Ranking nanobody variants against a UspA domain-containing protein

The target is a UspA domain-containing protein: MSDNYLIVVGVDGSGGGRRALEWAVREAANRGGTVQAVASWRWDGIESDFVTVGTAAQERNRTVQMLDREIGELTRAVAAPVPVASEVVEGRAAEVLAAAARDADLLVLGSHGHSRFRHTVLGSVSEECVRKATCPVVVIPVPVPARSAAAEPALRG

The starting nanobody, numbered sequentially rather than by an antibody scheme, is: EVQLVESGGGLVQPGGSLTLSCAASGFTVSKNVMAWYRQAPGKKRELVAGIYSSGNTLYMDSVKGRFTISRDNAKNSVYLQMNSLRAEDTAVYYCAAFPSVSSDPYSRRGYWGQGTLVTVSS

Predicted starting complex, target first:
């Protein structure tokens, strides 16, 4: 009964994550499958005795709210109905996504997330996922602005 | 330990109505994506209706305006109200649950009931 086609998609609230989610939903609809939208969160620093007890919980809740918003906006926009479930996991994004994809048929990612440096073909999360995944990986390109010729030093932001 | 039990199927004439129920145990209905699927003989299983934890719903085009998905959190149950039934609605109907961030993050292919038969014939 639970042998339907499963796509895992990484969602981080960026344009890349949104494009990946849109692609995953359309592909799942074509195959009669389902989508698991996965977001990771990590407390940006070290939990500290000097910080309020609720800061880690606040980051987790912000991630939950972001994921719910992305799914809600998408399911209203996409014509073909597909069940989209969500999962929020504490950890490094690449490790979380590779683990979630272990029992999936496909992993879908944007090429870059919120990185302030976009001078590579793949961001660090997508590069690591491609190396670690045990299922096929689809990487959805994130457009970069055109730049003048001589070098690409400032493009990375 | 997760169980979904469908009920309410039966024989009904075209134009009639039927209410399907799905009683859930082992998880909380309101915190998950719940859906009804159907499978007619010789056909692929297809999504009929879904309800998200937010309460947002989705329907396949052929049932919009005739079917309504709803839930009762106190009874931990999901319902499919089927009105203006047609012969092409004849199928086994399945309840399915897809875990969300607050329930079971590792059951990504979902949980499924055994199905309840709906027959629409004159």
């Amino acid at each position: 009964m639970s042998d339907n086609y499963l796509i895992v998609v990484g969602v981080d609230g960026s344009g890349g994550g949104r494009r990946a989610l849109e692609w995953a939903v359309r592909e799942a609809a074509n195959r009669g499958g389902t989508v698991q939208a996965v977001a990771s969160w990590r407390w940006d620093g070290i939990e500290s005795d000097f910080v309020t007890v609720g800061t880690a919980a606040q980051e987790r809740n912000r991630t939950v709210q972001m994921l719910d918003r992305e799914i809600g906006e998408l399911t209203r926009a996409v014509a073909a109905p597909v069940p989209v479930a969500s999962e929020v996991v504490e950890g490094r994004a690449a490790e979380v996504l590779a683990a979630a994809a272990r029992d999936a048929d496909l992993l879908v990612l944007g090429s870059h997330g919120h990185s302030r440096f976009r001078h590579t073909v793949l961001g660090s999360v997508s590069e690591e996922c491609v190396r670690k995944a045990t299922c096929p990986v689809v990487v959805i390109p994130v457009p970069v602005p055109a730049r003048s010729a001589a070098a690409e030093p400032a493009l990375r932001g | 330990e997760v169980q979904l039990v469908e009920s309410g199927g039966g024989l009904v004439q075209p134009g009639g109505s039927l209410t399907l129920s799905c009683a859930a145990s082992g998880f909380t209905v309101s915190k998950n994506v719940m859906a009804w699927y159907r499978q007619a003989p010789g056909k692929k299983r297809e999504l009929v209706a879904g309800i998200y934890s937010s309460g947002n719903t989705l329907y396949m085009d052929s049932v919009k305006g005739r079917f309504t998905i709803s839930r009762d959190n106190a009874k931990n149950s999901v319902y499919l109200q089927m009105n203006s039934l047609r012969a092409e609605d004849t199928a086994v109907y399945y309840c399915a649950a897809f875990p969300s961030v607050s329930s079971d993050p590792y059951s990504r292919r979902g949980y499924w009931g055994q199905g309840t038969l709906v027959t629409v014939s004159s």

All structures and outcomes here come from computational prediction, and none has been measured in an experiment.

The first step substitutes F98→Y in the nanobody's CDR3, and the variant ranks far worse. F98 lies against target residues T34, P83 and A85, whereas the tyrosine variant cannot be placed reliably. The added hydroxyl may be hard to bury against this largely nonpolar patch. The starting design remains the parent sequence.

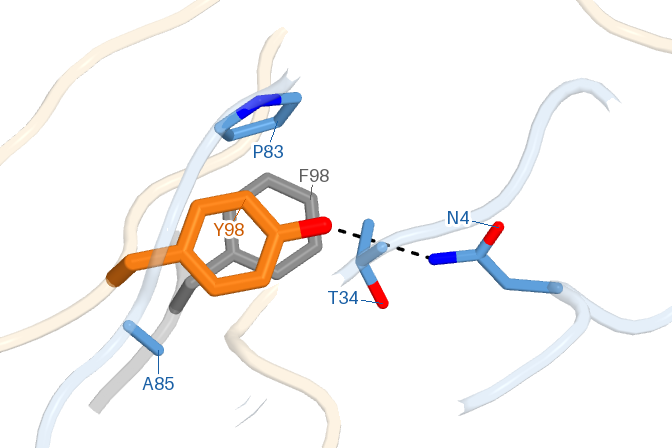
F98→Y beside target T34, P83 and A85, with the old side chain gray, the new one orange and target residues blue. Here and below, any dashes link polar atoms that lie close in one sampled model; the description keeps to bonds found in a majority of the models.

In CDR2, L58→F ranks better. Leucine reaches only P81 of a target loop, while phenylalanine covers P81, V82 and P83, suggesting that a broad ring suits this hydrophobic stretch. Target P83 also gains a contact with nanobody V33 and loses one with nanobody Y37. F58 is carried forward.

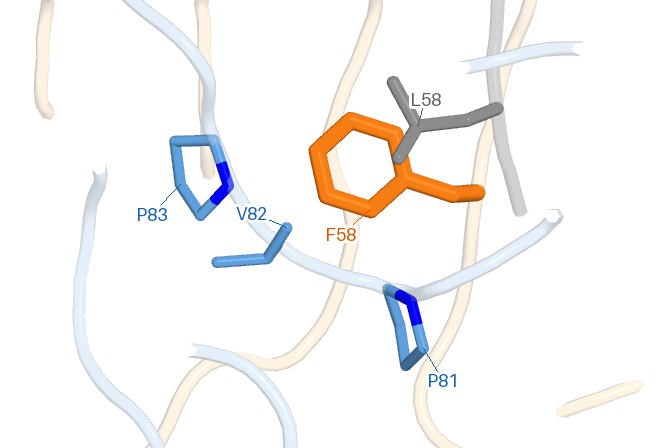
L58→F beside target P81, V82 and P83.

The next step pairs Y59→W in CDR2 with R108→Y in CDR3 and is predicted to be strongly deleterious. In the parent, Y59 only grazes target P81, but R108 rests on target Q36 and A100 and forms a salt bridge with E87. The variant yields no trustworthy complex, so this step cannot separate the two effects. Neither substitution is kept.

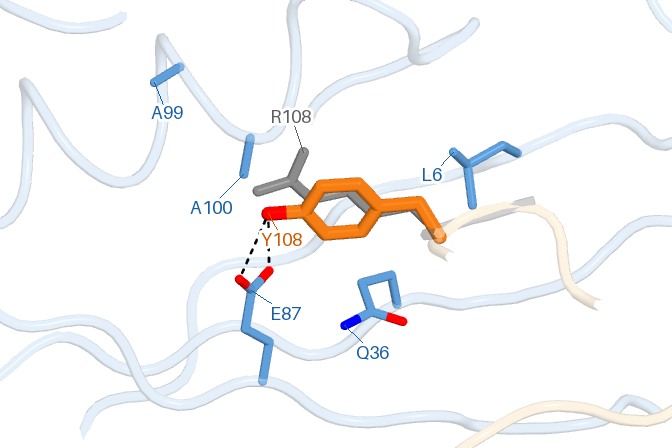
R108→Y with target Q36, E87 and A100.

On its own, R108→Y also ranks far lower. Tyrosine still meets target Q36 and A100, and it hydrogen bonds to target E87, but a neutral ring cannot form the salt bridge. The charge pairing therefore seems important, and this substitution could suffice to explain the previous result. R108 stays.

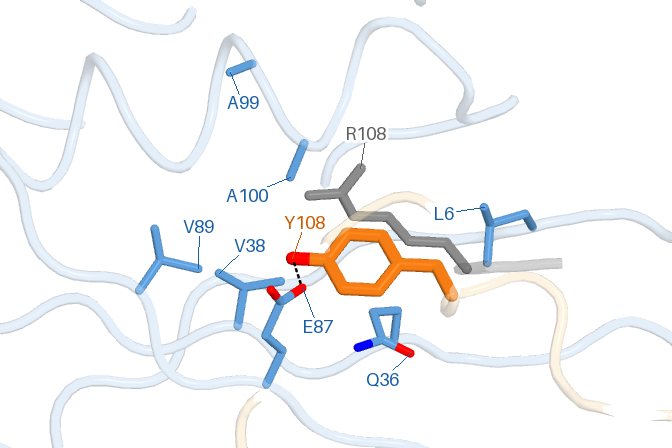
R108→Y among target L6, Q36, E87, V89 and A100.

Combining F58→L with Y106→N in CDR3 ranks worse. Nanobody position 106 has no persistent target contact with either side chain, while leucine at 58 gives up target V82 and P83. The earlier comparison of leucine and phenylalanine points to position 58 as the likely cause. The parent sequence is unchanged.

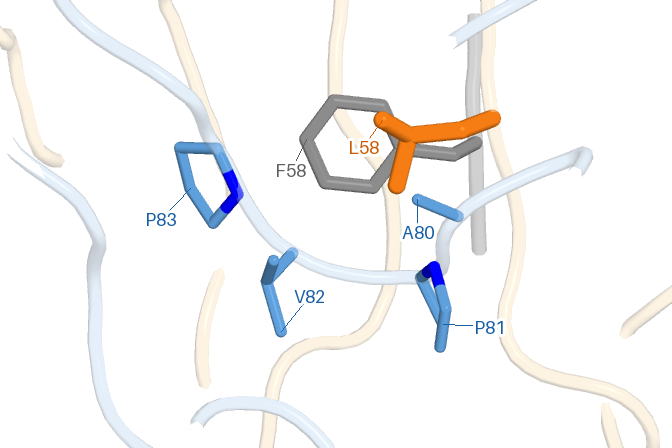
F58→L along target A80, P81, V82 and P83.

V101→L, in CDR3, is predicted to be beneficial. Valine touches V64 on a target helix, and the longer leucine reaches L67 as well. The backbones of nanobody L101 and S102 also gain hydrogen bonds to S86 on a target strand. A fuller hydrophobic fit may help seat CDR3 along that strand. L101 joins the parent sequence.

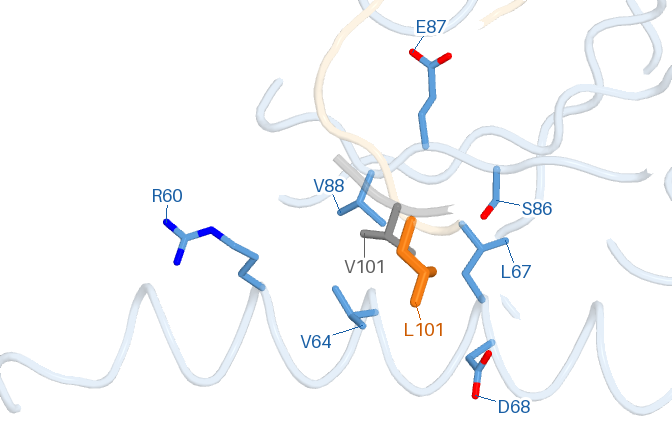
V101→L with target V64, L67, D68 and S86.

The calculation strongly disfavors F98→L. The parent's ring sits on target T34 and P83, and with leucine no dependable binding mode emerges. Since tyrosine also ranks poorly, the site appears to need a side chain that is both aromatic and fully nonpolar. F98 is retained.

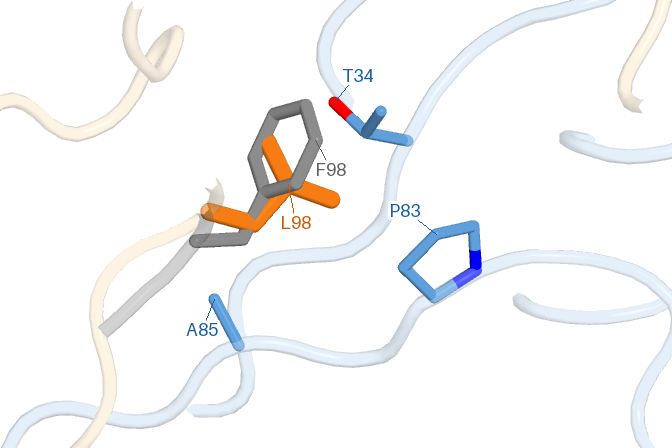
F98→L beside target T34, P83 and A85.

Together, F98→I and S100→Y in CDR3 rank far worse. Isoleucine still touches target T34 and P83, and tyrosine, like serine, only brushes target S86, so the contacts do not explain the drop. Losing the phenylalanine ring would fit earlier steps, but the bulk added at position 100 may also matter. Both substitutions are dropped.

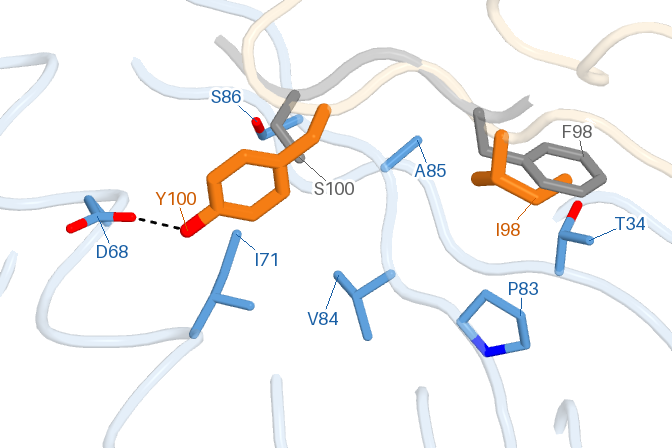
F98→I and S100→Y with target T34, P83, A85 and S86.

With S53→N in CDR2 and S100→T, the design ranks higher. S53 has no lasting contact, while asparagine just reaches target D68. Threonine stays at the fringe of target S86, and nanobody L101 gains a contact with target D68. These small changes may adjust how the loops sit, though neither can be credited alone. Both are carried forward.

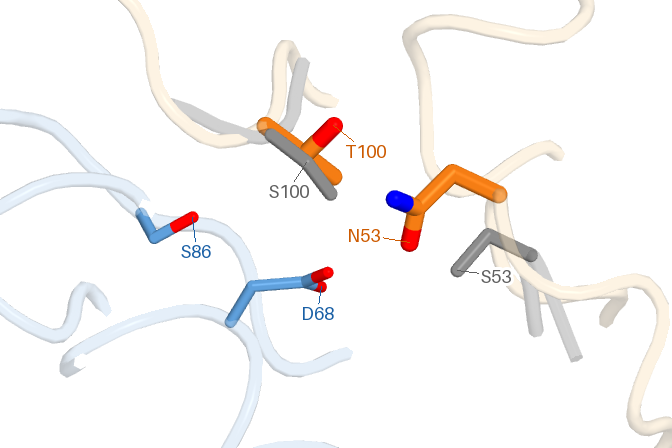
S53→N and S100→T with target D68 and S86.

A step with Y52→I in CDR2 and T100→E ranks far lower. Y52 lies against target T75 and V84 and hydrogen bonds to the backbone of V82, while T100 is marginal at target S86. The variant has no reliable placement. Isoleucine lacks the ring and hydroxyl, and glutamate adds a charge at the interface, so either could be responsible. The parent sequence stands.

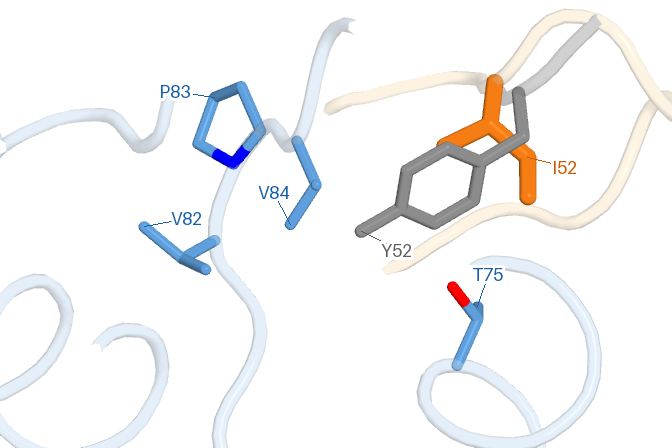
Y52→I beside target T75, V82, P83 and V84.

F58→L with R109→S in CDR3 is strongly disfavored by the calculation. R109 forms a salt bridge with target D105, hydrogen bonds to the target backbone at N4 and D103, and leans on target L6. Serine is short and uncharged, and the variant is not docked with any confidence. Losing this network probably adds to the cost already seen for leucine at 58. Neither change is adopted.

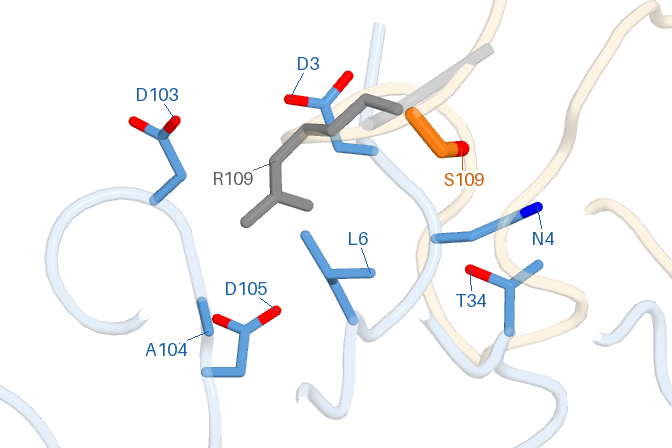
R109→S, with the variant laid onto the parent's pose, near target N4, L6, D103 and D105.

Applying T100→S and L101→V gives a variant that ranks far worse. Position 100 remains peripheral. Valine keeps the hydrogen bonds to target S86 and the contact with V64, but trades target L67 and D68 for V88. Nanobody S102 also loses its backbone bond to target V88. This agrees with the earlier preference for leucine, although the serine may contribute. T100 and L101 remain.

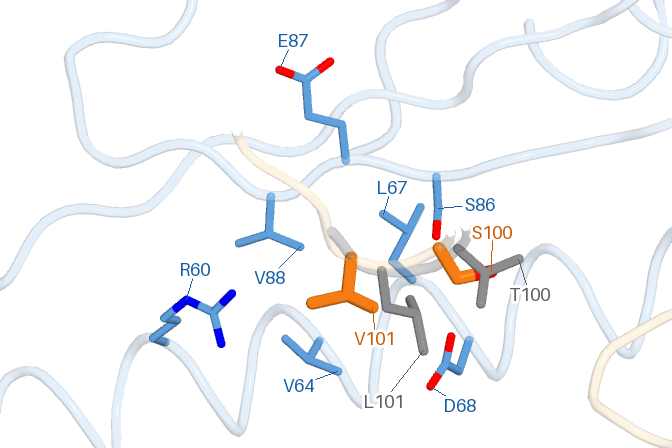
T100→S and L101→V with target V64, L67, D68, S86 and V88.

The CDR3 pair S102→T and Y106→G is favored by the calculation. Threonine keeps the backbone bond to target V88, loses the one to S86 and settles against target E87, which nanobody P105 now touches too. Position 106 still makes no stable contact, but glycine may let the loop bend differently. The two effects are not separated, and both substitutions enter the parent sequence.

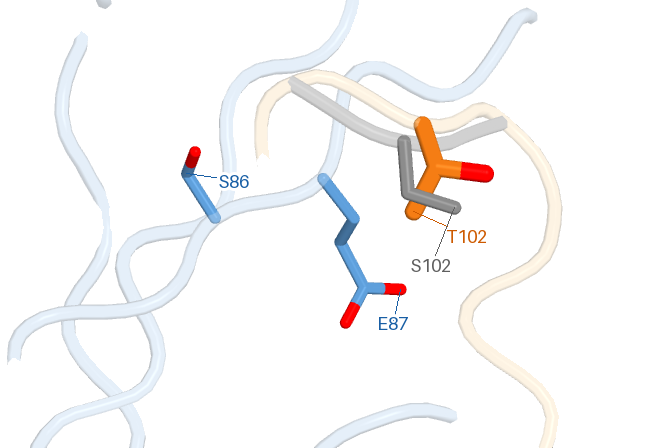
S102→T beside target S86 and E87.

N53→F is predicted to be strongly deleterious. Phenylalanine presses against target D68, which asparagine only skims. Nanobody T100 and W112 gain contacts, while P105 loses target E87. A nonpolar ring may shield the aspartate from water without offering a hydrogen bond in return, so closer contact need not help. N53 is kept.

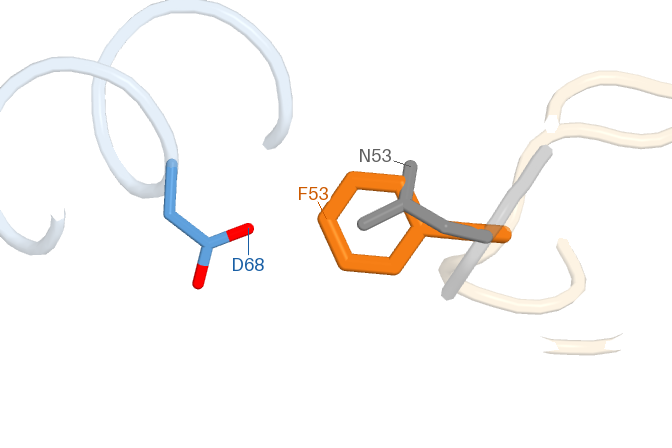
N53→F beside target D68.

Substituting L101→T ranks lower. Leucine contacts target V64, L67 and D68 and bonds through its backbone to target S86, whereas threonine retains only a faint touch on S86. Nanobody T102 loses its bond to target V88, and P105 loses target E87. A short, polar side chain apparently cannot anchor this part of CDR3, and the parent keeps L101.

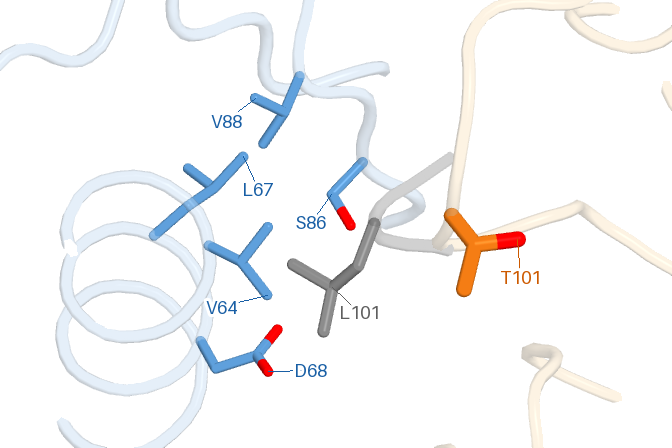
L101→T with target V64, L67, D68, S86 and V88.

The variant carrying F58→W and P105→R ranks worse. Tryptophan covers target P81, V82 and P83 just as phenylalanine does. Proline rests on target E87, while arginine hardly engages E87 or A99 and forms no salt bridge. Either the larger ring or the loss of proline's rigidity could be the cost, and both substitutions are set aside.

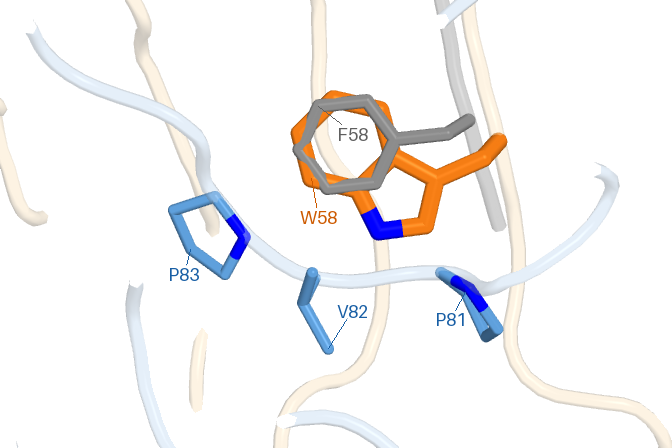
F58→W beside target P81, V82 and P83.

In CDR1, V33→T is predicted to be about neutral. Threonine, similar in shape to valine, preserves the contact with target P83 and adds a hydrogen bond to the backbone of target V84. That bond may only repay the cost of taking the hydroxyl out of water. The parent sequence keeps V33.

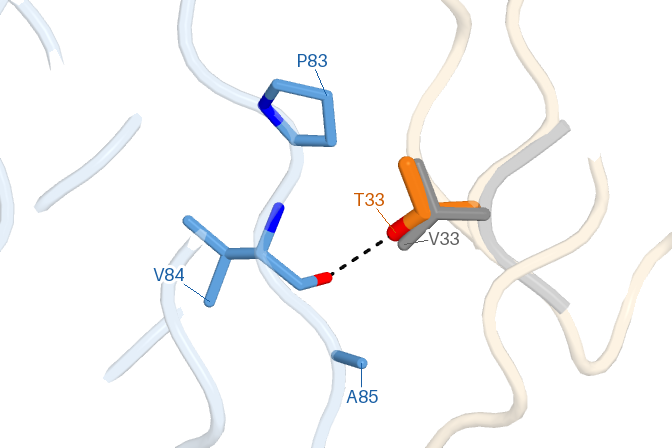
V33→T with target P83, V84 and A85.

Pairing F58→W with R109→T ranks far lower. In the parent, F58 covers the target loop from P81 to P83, and R109 engages target D3, N4, L6, D103 and D105. Neither replacement holds a consistent contact. Tryptophan does reach its loop in the earlier variant that retains R109, which suggests that losing the arginine is the larger problem, though no step isolates it. Neither is carried forward.

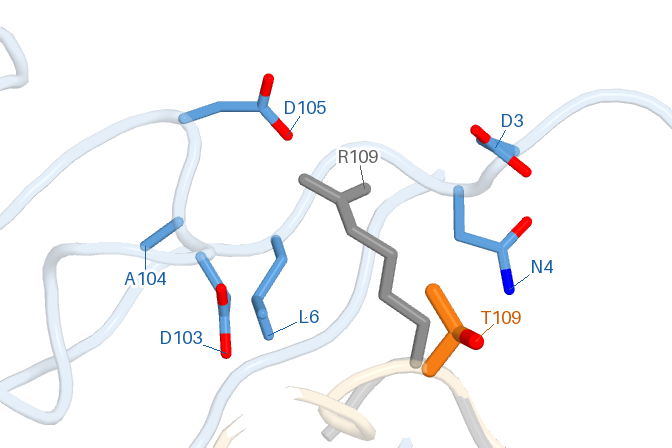
R109→T among target D3, N4, L6, D103 and D105.

The best design overall carries S53→N, L58→F, S100→T, V101→L, S102→T and Y106→G. It ranks far better than the start, and its interface is predicted with confidence.

Its sequence is: EVQLVESGGGLVQPGGSLTLSCAASGFTVSKNVMAWYRQAPGKKRELVAGIYNSGNTFYMDSVKGRFTISRDNAKNSVYLQMNSLRAEDTAVYYCAAFPTLTSDPGSRRGYWGQGTLVTVSS

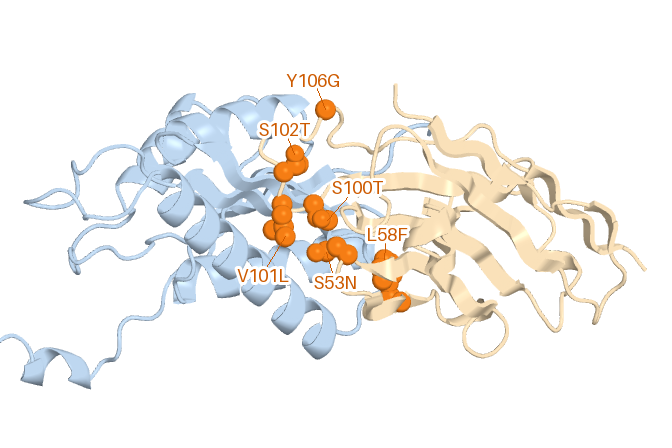
The whole final complex, with the target pale blue, the nanobody pale orange and side chains that differ from the start as orange spheres.

Against this target, the predictions favor a nonpolar, aromatic surface around the target's P81 to P83 loop. Nanobody F58 and F98 supply it with V33 and L47, while Y52 adds a hydrogen bond to the target backbone. Phenylalanine is preferred to leucine at 58, and to both leucine and tyrosine at 98. Position 33 tolerates threonine.

They also favor a CDR3 whose backbone pairs with the target strand at S86 and V88, with leucine at 101 reaching the target helix at V64 and L67. Arginines at nanobody positions 108 and 109 complement the target's acidic E87, D103 and D105. Nanobody N53 with T100, and T102 with G106, are supported as pairs.

The changes to avoid, by these predictions, are replacing F98, shortening L101, placing a bulky nonpolar ring at position 53 beside target D68, and removing either arginine, with the evidence more direct for R108 than for R109.